# Antibody variants against the Para-Rep C1 endonuclease domain

A tyrosine on a helix, with charged residues nearby, marks this site on Para-Rep C1, the CRESS-DNA virus Rep endonuclease domain from Faba bean necrotic yellows C1 alphasatellite. Structures and binding effects alike are computed, not measured, and may be mistaken.

Target: MACSNWVFTRNFQGALPLLSFDERVQYAVWQHERGTHDHIQGVIQLKKKARFSTVKEIIGGNPHVEKMKGTIEEASAYVQKEETRVAGPWSYGDL

Starting antibody Fv: VH: EVQLVQSGAEVKKPGESLKISCKGSGYTSTFDDIGWVRQMPGKGLEWMGMIKEFFNTPYYSEKFKVQVTISADKSISTAYLQWSSLKASDTAMYYCARLDHPSSNPLYYWGQGTLVTVSS VL: DIVMTQTPLSLSVTPGQPASISCRSSQSLVTSSGNTMLHWYLQKPGQSPQLLIYEVSNRASGVPDRFSGSGSGTDFTLKISRVEAEDVGVYYCMQTLYSPHTFGQGTKVEIK

Co-folded model of the target and the binder:
Amino acid sequence: MACSNWVFTRNFQGALPLLSFDERVQYAVWQHERGTHDHIQGVIQLKKKARFSTVKEIIGGNPHVEKMKGTIEEASAYVQKEETRVAGPWSYGDL
Amino acid sequence: EVQLVQSGAEVKKPGESLKISCKGSGYTSTFDDIGWVRQMPGKGLEWMGMIKEFFNTPYYSEKFKVQVTISADKSISTAYLQWSSLKASDTAMYYCARLDHPSSNPLYYWGQGTLVTVSS
Amino acid sequence: DIVMTQTPLSLSVTPGQPASISCRSSQSLVTSSGNTMLHWYLQKPGQSPQLLIYEVSNRASGVPDRFSGSGSGTDFTLKISRVEAEDVGVYYCMQTLYSPHTFGQGTKVEIK
Repeated sequence: MACSNWVFTRNFQGALPLLSFDERVQYAVWQHERGTHDHIQGVIQLKKKARFSTVKEIIGGNPHVEKMKGTIEEASAYVQKEETRVAGPWSYGDL
Repeated sequence: EVQLVQSGAEVKKPGESLKISCKGSGYTSTFDDIGWVRQMPGKGLEWMGMIKEFFNTPYYSEKFKVQVTISADKSISTAYLQWSSLKASDTAMYYCARLDHPSSNPLYYWGQGTLVTVSS
Repeated sequence: DIVMTQTPLSLSVTPGQPASISCRSSQSLVTSSGNTMLHWYLQKPGQSPQLLIYEVSNRASGVPDRFSGSGSGTDFTLKISRVEAEDVGVYYCMQTLYSPHTFGQGTKVEIK
């Protein structure tokens, strides 16, 4: 099922991935966190609804993605929580 | 009303596995974070770690990272704390608590505790 | 890890008298947004801990106004203006800015 608002987790090893986006993305915010392993935690809002596979391609790095529940404002605040931040947050675009 | 109900007390032998649970209800938020706190007999409170249930991402105090596994099943609003091989030094009361989001993460709601006794 | 140091570790109080508990953190607990992530809990005998004060000075729902919190940066104080029998237990400060979160050692409050 296609959706425009997504949350994601992108695991990585080594150097922090530098995420960049194009005109398909309305807004994104993400930060570096470290749980079991290093990961990027973020939200992404597309200008048009997209399928799961397209969203994973846009984010890169074989991320885990899920359709957003709640408002974009609520999810944006949640992924930016300082208590779990190692680095960031970073953003693209505007709500 | 938000409630956290933990699984019952456990009496175990060293080397046995154990998985205890913390079931939440009455949530109004989309995102629920559950923390685990240990209290050894006669001792103070000790933060073990937490889980962001929605993402199923656990975060550990370094002391506990290799000793326990924190997990969740968000479909039933349940967080878990698990040992693969218990030691006598794991004897303690274990509390779960809900971190209030998006605010300052005070442990506003606490479970009743699960007493784990490990003896030979 | 952030070290949270409480003083005193034990306090014996005559009913109706004030009590004061100090908590010091090894680092500032102020967020980039200006909030201070220092909280106080009470564990009454045989009970789960309960939140008393969050973000230094905000009383949790149902907490009597005889409890107050103050402080800044690294030094914090919990005060009970008039101690009552129901206030007996162990008081903990906790920081939630840094991972892992950490508690103070606890302060046992007893009635004389």

HC and LC mark the binder's heavy and light chains, each numbered sequentially; unprefixed residues belong to the target. The starting Fv, our initial working design, surrounds that tyrosine, Y78, with its HC loops.

## Step 1

HC Y59N/S103Q is combined with LC T96N. HC Y59, in CDR-H2, hydrogen-bonds to E33 and H39, HC S103 has no stable contact, and LC T96 grazes E83. Modelled with the target, this variant seems a weaker binder. No reliable pose emerges, so blaming the lost ring is only an inference.

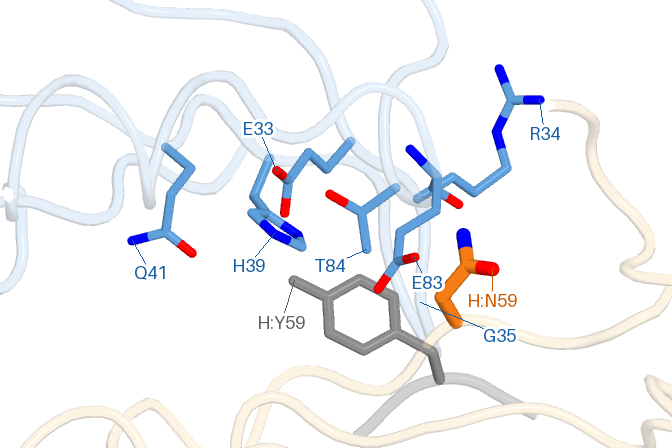
HC Y59N near E33 and H39, with the old side chain gray, the new one orange and target residues blue. Throughout, dashed lines are the polar contacts of just the one model drawn; some don't hold up in repeat predictions, and the text doesn't count them.

## Step 2

HC H101E replaces a CDR-H3 histidine resting on Y78 and K81. This form is predicted to perform worse than the working design. Its placement is uncertain, but glutamate may lose ring packing and repel nearby E74.

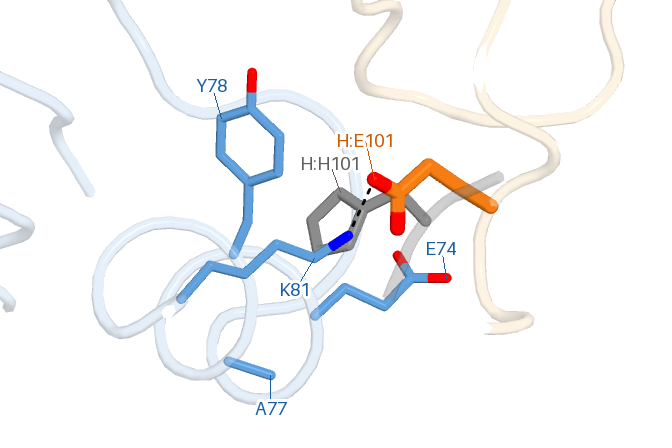
HC H101E with E74, A77, Y78 and K81.

## Step 3

HC T30V/K52R/H101E changes that histidine again, plus a threonine touching K69 and a lysine salt-bridged to E33. Predicted binding weakens. There is no dependable structure to inspect, and HC H101E alone could explain the decline.

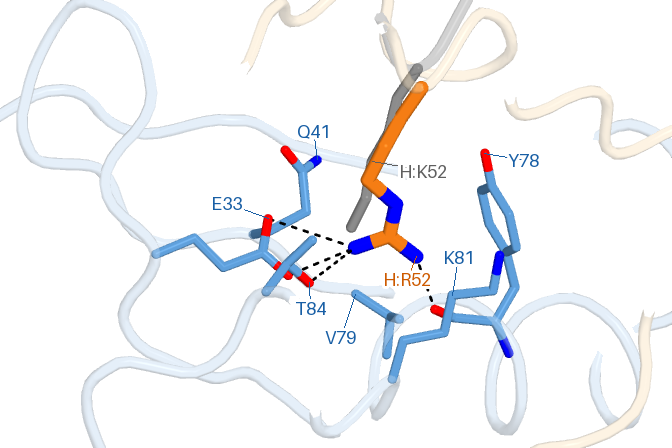
HC K52R with E33, Y78 and T84.

## Step 4

HC Y59W enlarges the ring lying against R34, G35, H39 and T84, while LC L97R replaces a leucine touching E82. The pair seems to leave modelled complex formation unaffected and is not kept. In a shifted pose, tryptophan retains that packing and hydrogen-bonds to the R34 backbone, and arginine pairs with E82. These gains may offset the lost tyrosine hydrogen bonds.

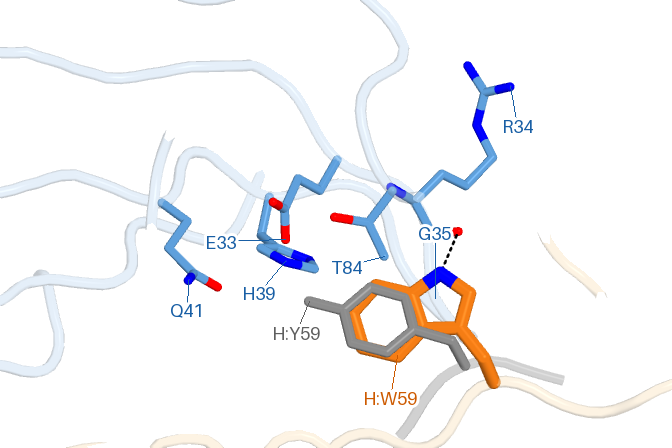
HC Y59W with R34, G35, H39 and T84.

## Step 5

HC T30A/N105T trims the threonine beside K69 and replaces a CDR-H3 asparagine hydrogen-bonded to K81 and E83. The modelled variant appears to bind more weakly. Lost polar contacts could be responsible, though the geometry is unresolved.

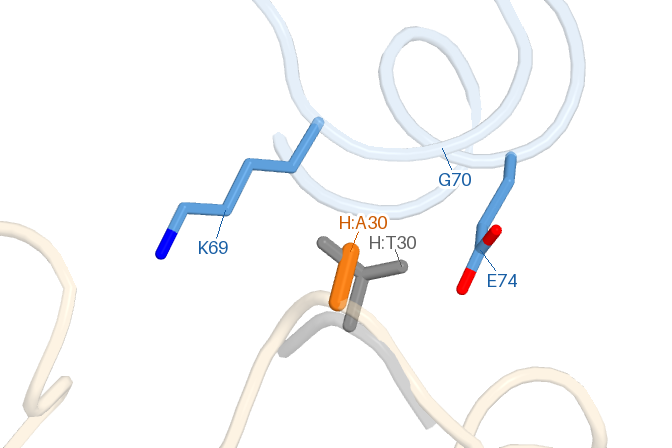
HC T30A with K69, G70 and E74.

## Step 6

HC Y59S, alone, removes the ring beside H39 and T84. It fares worse than the working design in the prediction. No trustworthy pose results, but serine is probably too short to fill the space or reach E33.

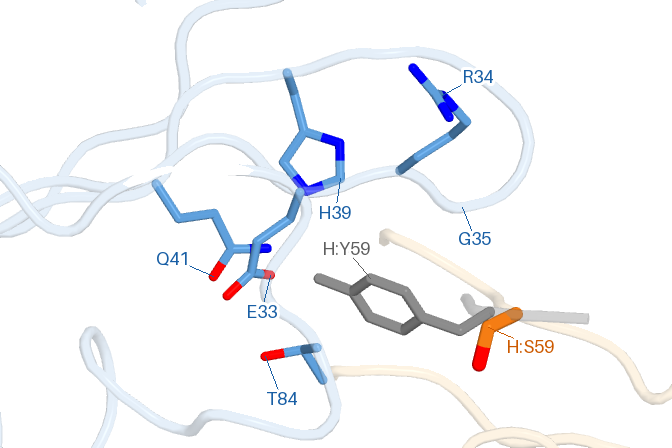
HC Y59S with E33, H39 and T84.

## Step 7

HC T30E puts an acid at the CDR-H1 position touching K69. Computed binding holds steady, so the starting design stays. Glutamate keeps that contact and hydrogen-bonds to the G70 backbone, but HC N105 loses its bonds to K81 and E83, perhaps cancelling the gain.

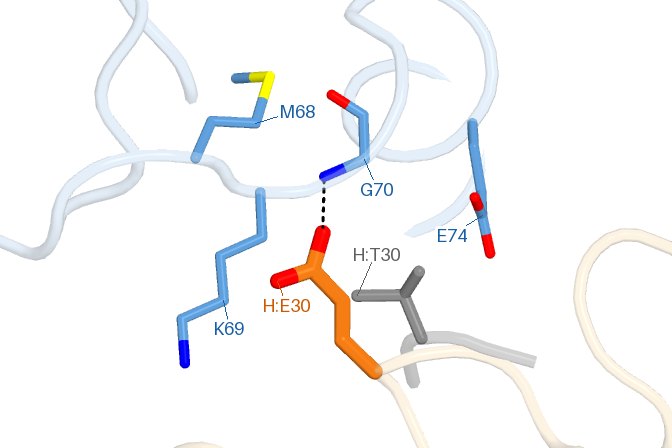
HC T30E with K69 and G70.

## Step 8

HC F54Y/L99Q comes with LC Y98R. HC F54, in CDR-H2, lies against V7 and K69; the other residues have no persistent target contact. Relative to the working design, the set is predicted to favor complex formation strongly, and all three mutations carry forward.

HC Y54 keeps the packing and adds hydrogen bonds to the K67 and K69 backbone, plausibly because its hydroxyl suits exposed peptide groups. HC Q99 and LC R98 only brush E83. Elsewhere, HC F55 reaches V79 and LC S99 bonds backbone to backbone with E83, while some LC packing on E82 and E83 disappears. No single mutation can be credited.

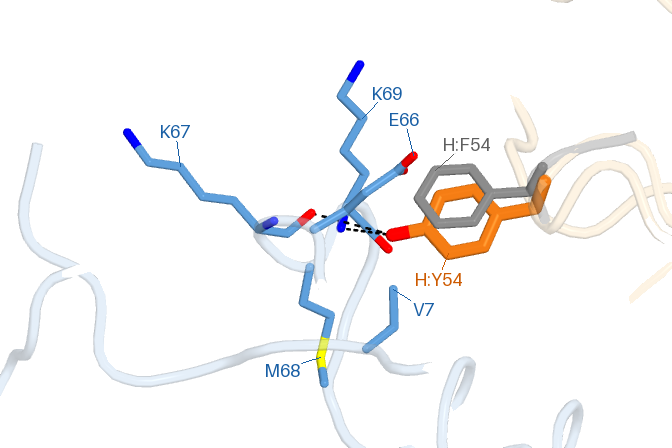
HC F54Y with V7, K67 and K69.

## Step 9

HC N105T and LC S32T alter hydrogen-bond partners of E83 and E82, respectively. The modelled variant seems no different as a binder and is set aside. HC T105 touches E83 without bonding, while LC T32 preserves the E82 bonds, presumably because it retains a hydroxyl.

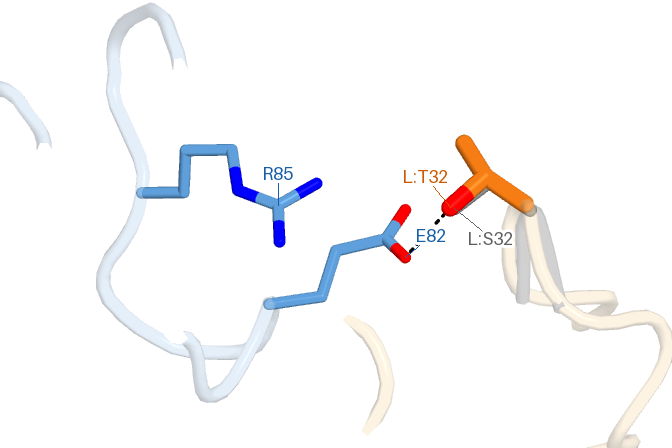
LC S32T with E82 and R85.

## Step 10

HC T30Q/D33A changes the threonine against K69 and a CDR-H1 aspartate that hydrogen-bonds to Y78 and salt-bridges K81. This form is expected to perform worse than the working design. Glutamine still meets K69, but alanine loses the aspartate's contacts, making it the likelier cause.

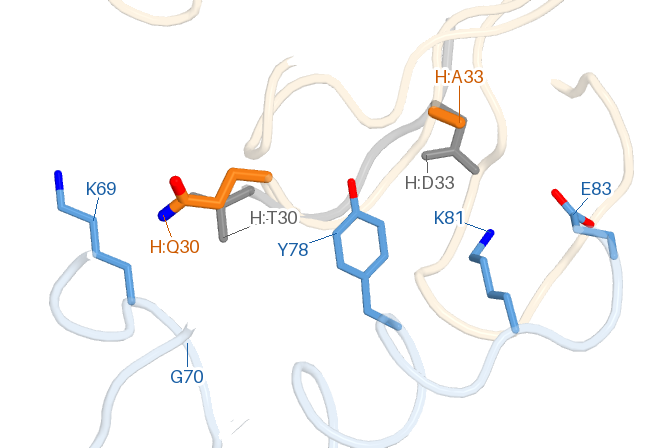
HC T30Q/D33A with K69, Y78 and K81.

## Step 11

HC F31I/Q99Y replaces a CDR-H1 ring spanning K69, E74, A75 and Y78, and a glutamine skimming K81 and E83. Computed binding weakens. Isoleucine reaches only Y78, and the new tyrosine finds no lasting partner. Reduced coverage of the helix may be the cost.

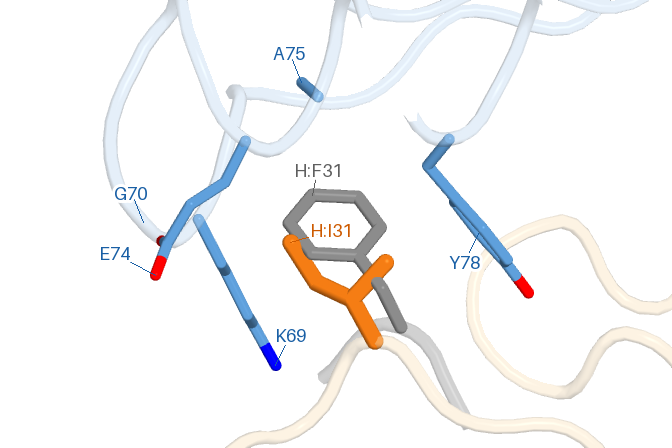
HC F31I with E74, A75 and Y78.

## Step 12

HC Y54W/N105Y exchanges the tyrosine bonded to the K67 and K69 backbone and the asparagine bonded to E83. The pair seems to disfavor the modelled complex. Tryptophan settles against V7, M68, A75 and Y78 without those bonds, and HC Y105 disengages. Extra bulk apparently does not repay the lost polar contacts.

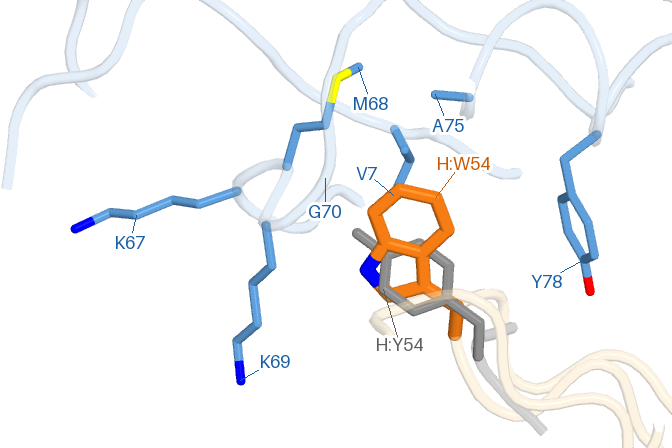
HC Y54W with V7, M68, A75 and Y78.

## Step 13

HC P58N/Y59S/Q99H removes the tyrosine bonded to E33 and H39, a proline grazing G35 and T36, and the glutamine near K81. In the model, this variant looks a far weaker binder. Asparagine hydrogen-bonds to G35 and T36, and histidine to K81, but serine scarcely reaches the target and HC D33 loses its salt bridge. Step 6 suggests the missing ring accounts for part of the drop.

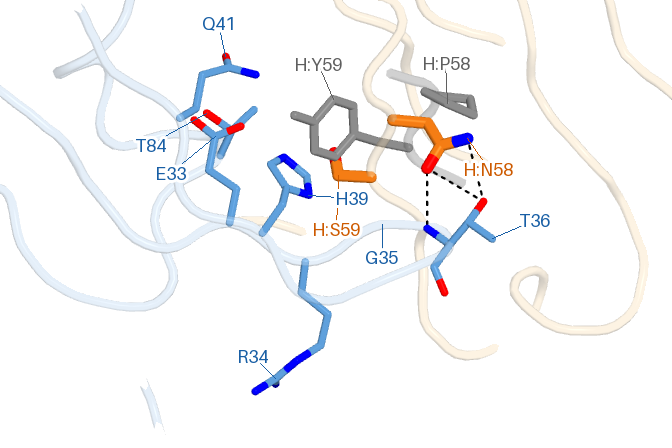
HC P58N/Y59S with E33, G35, T36 and H39.

## Step 14

HC F55L replaces a CDR-H2 ring nestled among V7, Q41, Y78 and V79, while LC S32R replaces the serine bonded to E82. Predicted performance falls below the working design's. Leucine loses V7 and V79; arginine loses the side-chain bond to E82 and approaches the similarly charged R85. Either change could hurt.

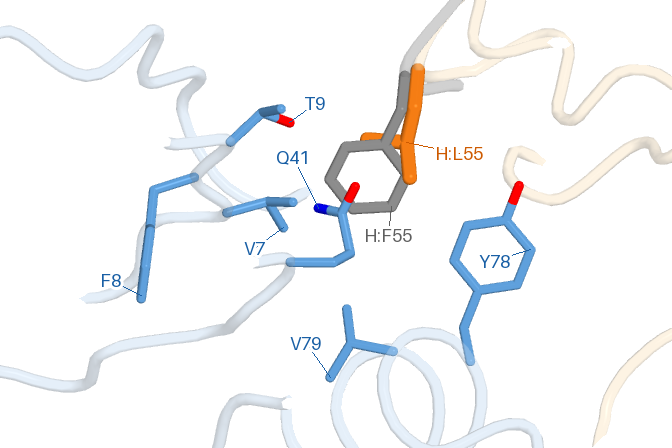
HC F55L with V7, Q41, Y78 and V79.

## Step 15

HC K52N shortens the residue linking E33, Q41 and T84, and LC T96R lengthens one grazing E83. Predicted binding holds steady, and neither is kept. Asparagine touches only Y78, while arginine forms a salt bridge with E83 that may compensate.

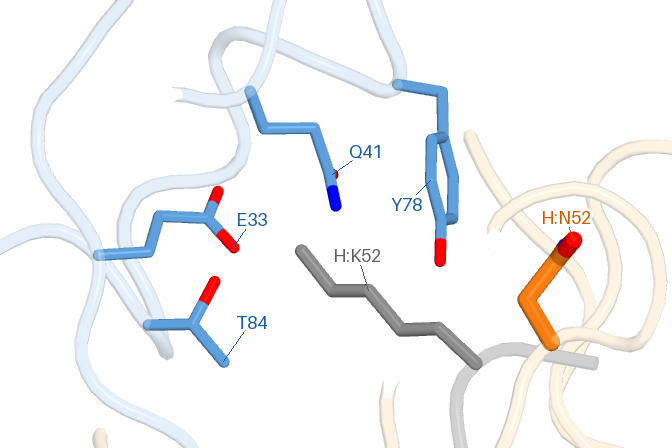
HC K52N with E33, Q41, Y78 and T84.

## Step 16

HC H101W replaces a histidine that lacks stable contacts in the current working design. The mutation is predicted to favor complex formation greatly and is carried forward. Tryptophan lies across E74, A77, Y78 and K81. Its broad, neutral ring probably covers successive helical turns better than the smaller histidine or the charged glutamate of step 2.

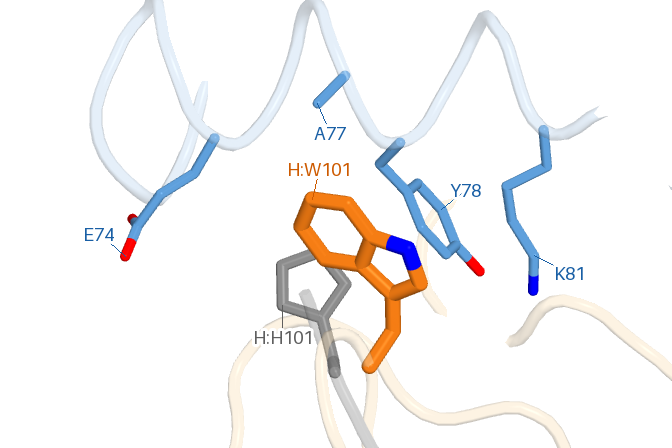
HC H101W with E74, A77, Y78 and K81.

## Step 17

HC D32N neutralizes a residue brushing Y78, and LC S99V changes a CDR-L3 serine whose backbone bonds to that of E83. The modelled variant seems a slightly stronger binder and becomes the working design. Asparagine remains peripheral, valine keeps the backbone bond and adds contact with T84, and LC H101 gains a hydrogen bond to E83. These additions may explain the edge, though neither mutation is tested alone.

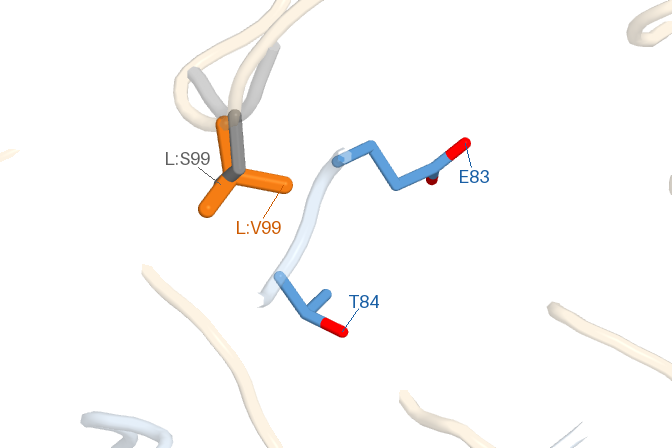
LC S99V with E83 and T84.

## What the predictions favor

The best design carries HC D32N/F54Y/L99Q/H101W and LC Y98R/S99V, with predicted binding far better than the start's and a confidently modelled interface.

Final sequence: VH: EVQLVQSGAEVKKPGESLKISCKGSGYTSTFNDIGWVRQMPGKGLEWMGMIKEYFNTPYYSEKFKVQVTISADKSISTAYLQWSSLKASDTAMYYCARQDWPSSNPLYYWGQGTLVTVSS VL: DIVMTQTPLSLSVTPGQPASISCRSSQSLVTSSGNTMLHWYLQKPGQSPQLLIYEVSNRASGVPDRFSGSGSGTDFTLKISRVEAEDVGVYYCMQTLRVPHTFGQGTKVEIK

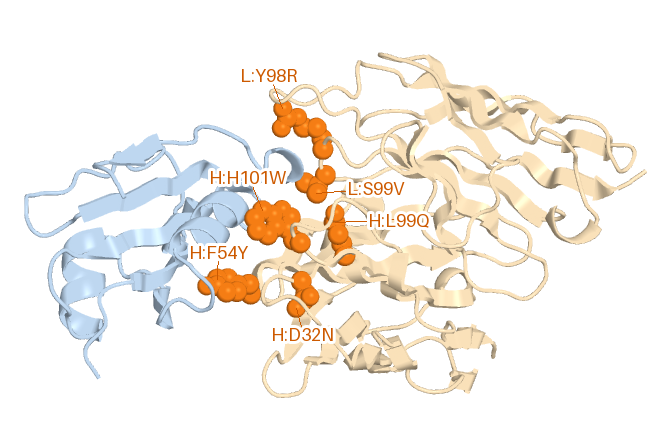
The final complex, target pale blue and binder pale orange, with side chains that differ from the start as orange spheres.

The predictions favor aromatic side chains around the Y78 helix and its neighboring strands. Single mutations make the clearest case for tryptophan at HC 101 and a large ring at HC 59, where tyrosine also bonds to E33 and H39. Combined mutations suggest phenylalanine at HC 31 and HC 55, and tyrosine at HC 54, whose hydroxyl can reach the K69 backbone.

Around these rings, the models favor matched polar partners: aspartate at HC 33 for Y78 and K81, a small hydroxyl residue at LC 32 for E82, and the backbone of LC V99 for E83. HC K52 pairs with E33, though its loss is tolerated alongside LC T96R.

The changes to avoid, by these predictions, are small polar residues at HC 59 and glutamate at HC 101, and, less certainly, aliphatic replacements for the phenylalanines, removal of the HC D33 charge, or arginine near R85.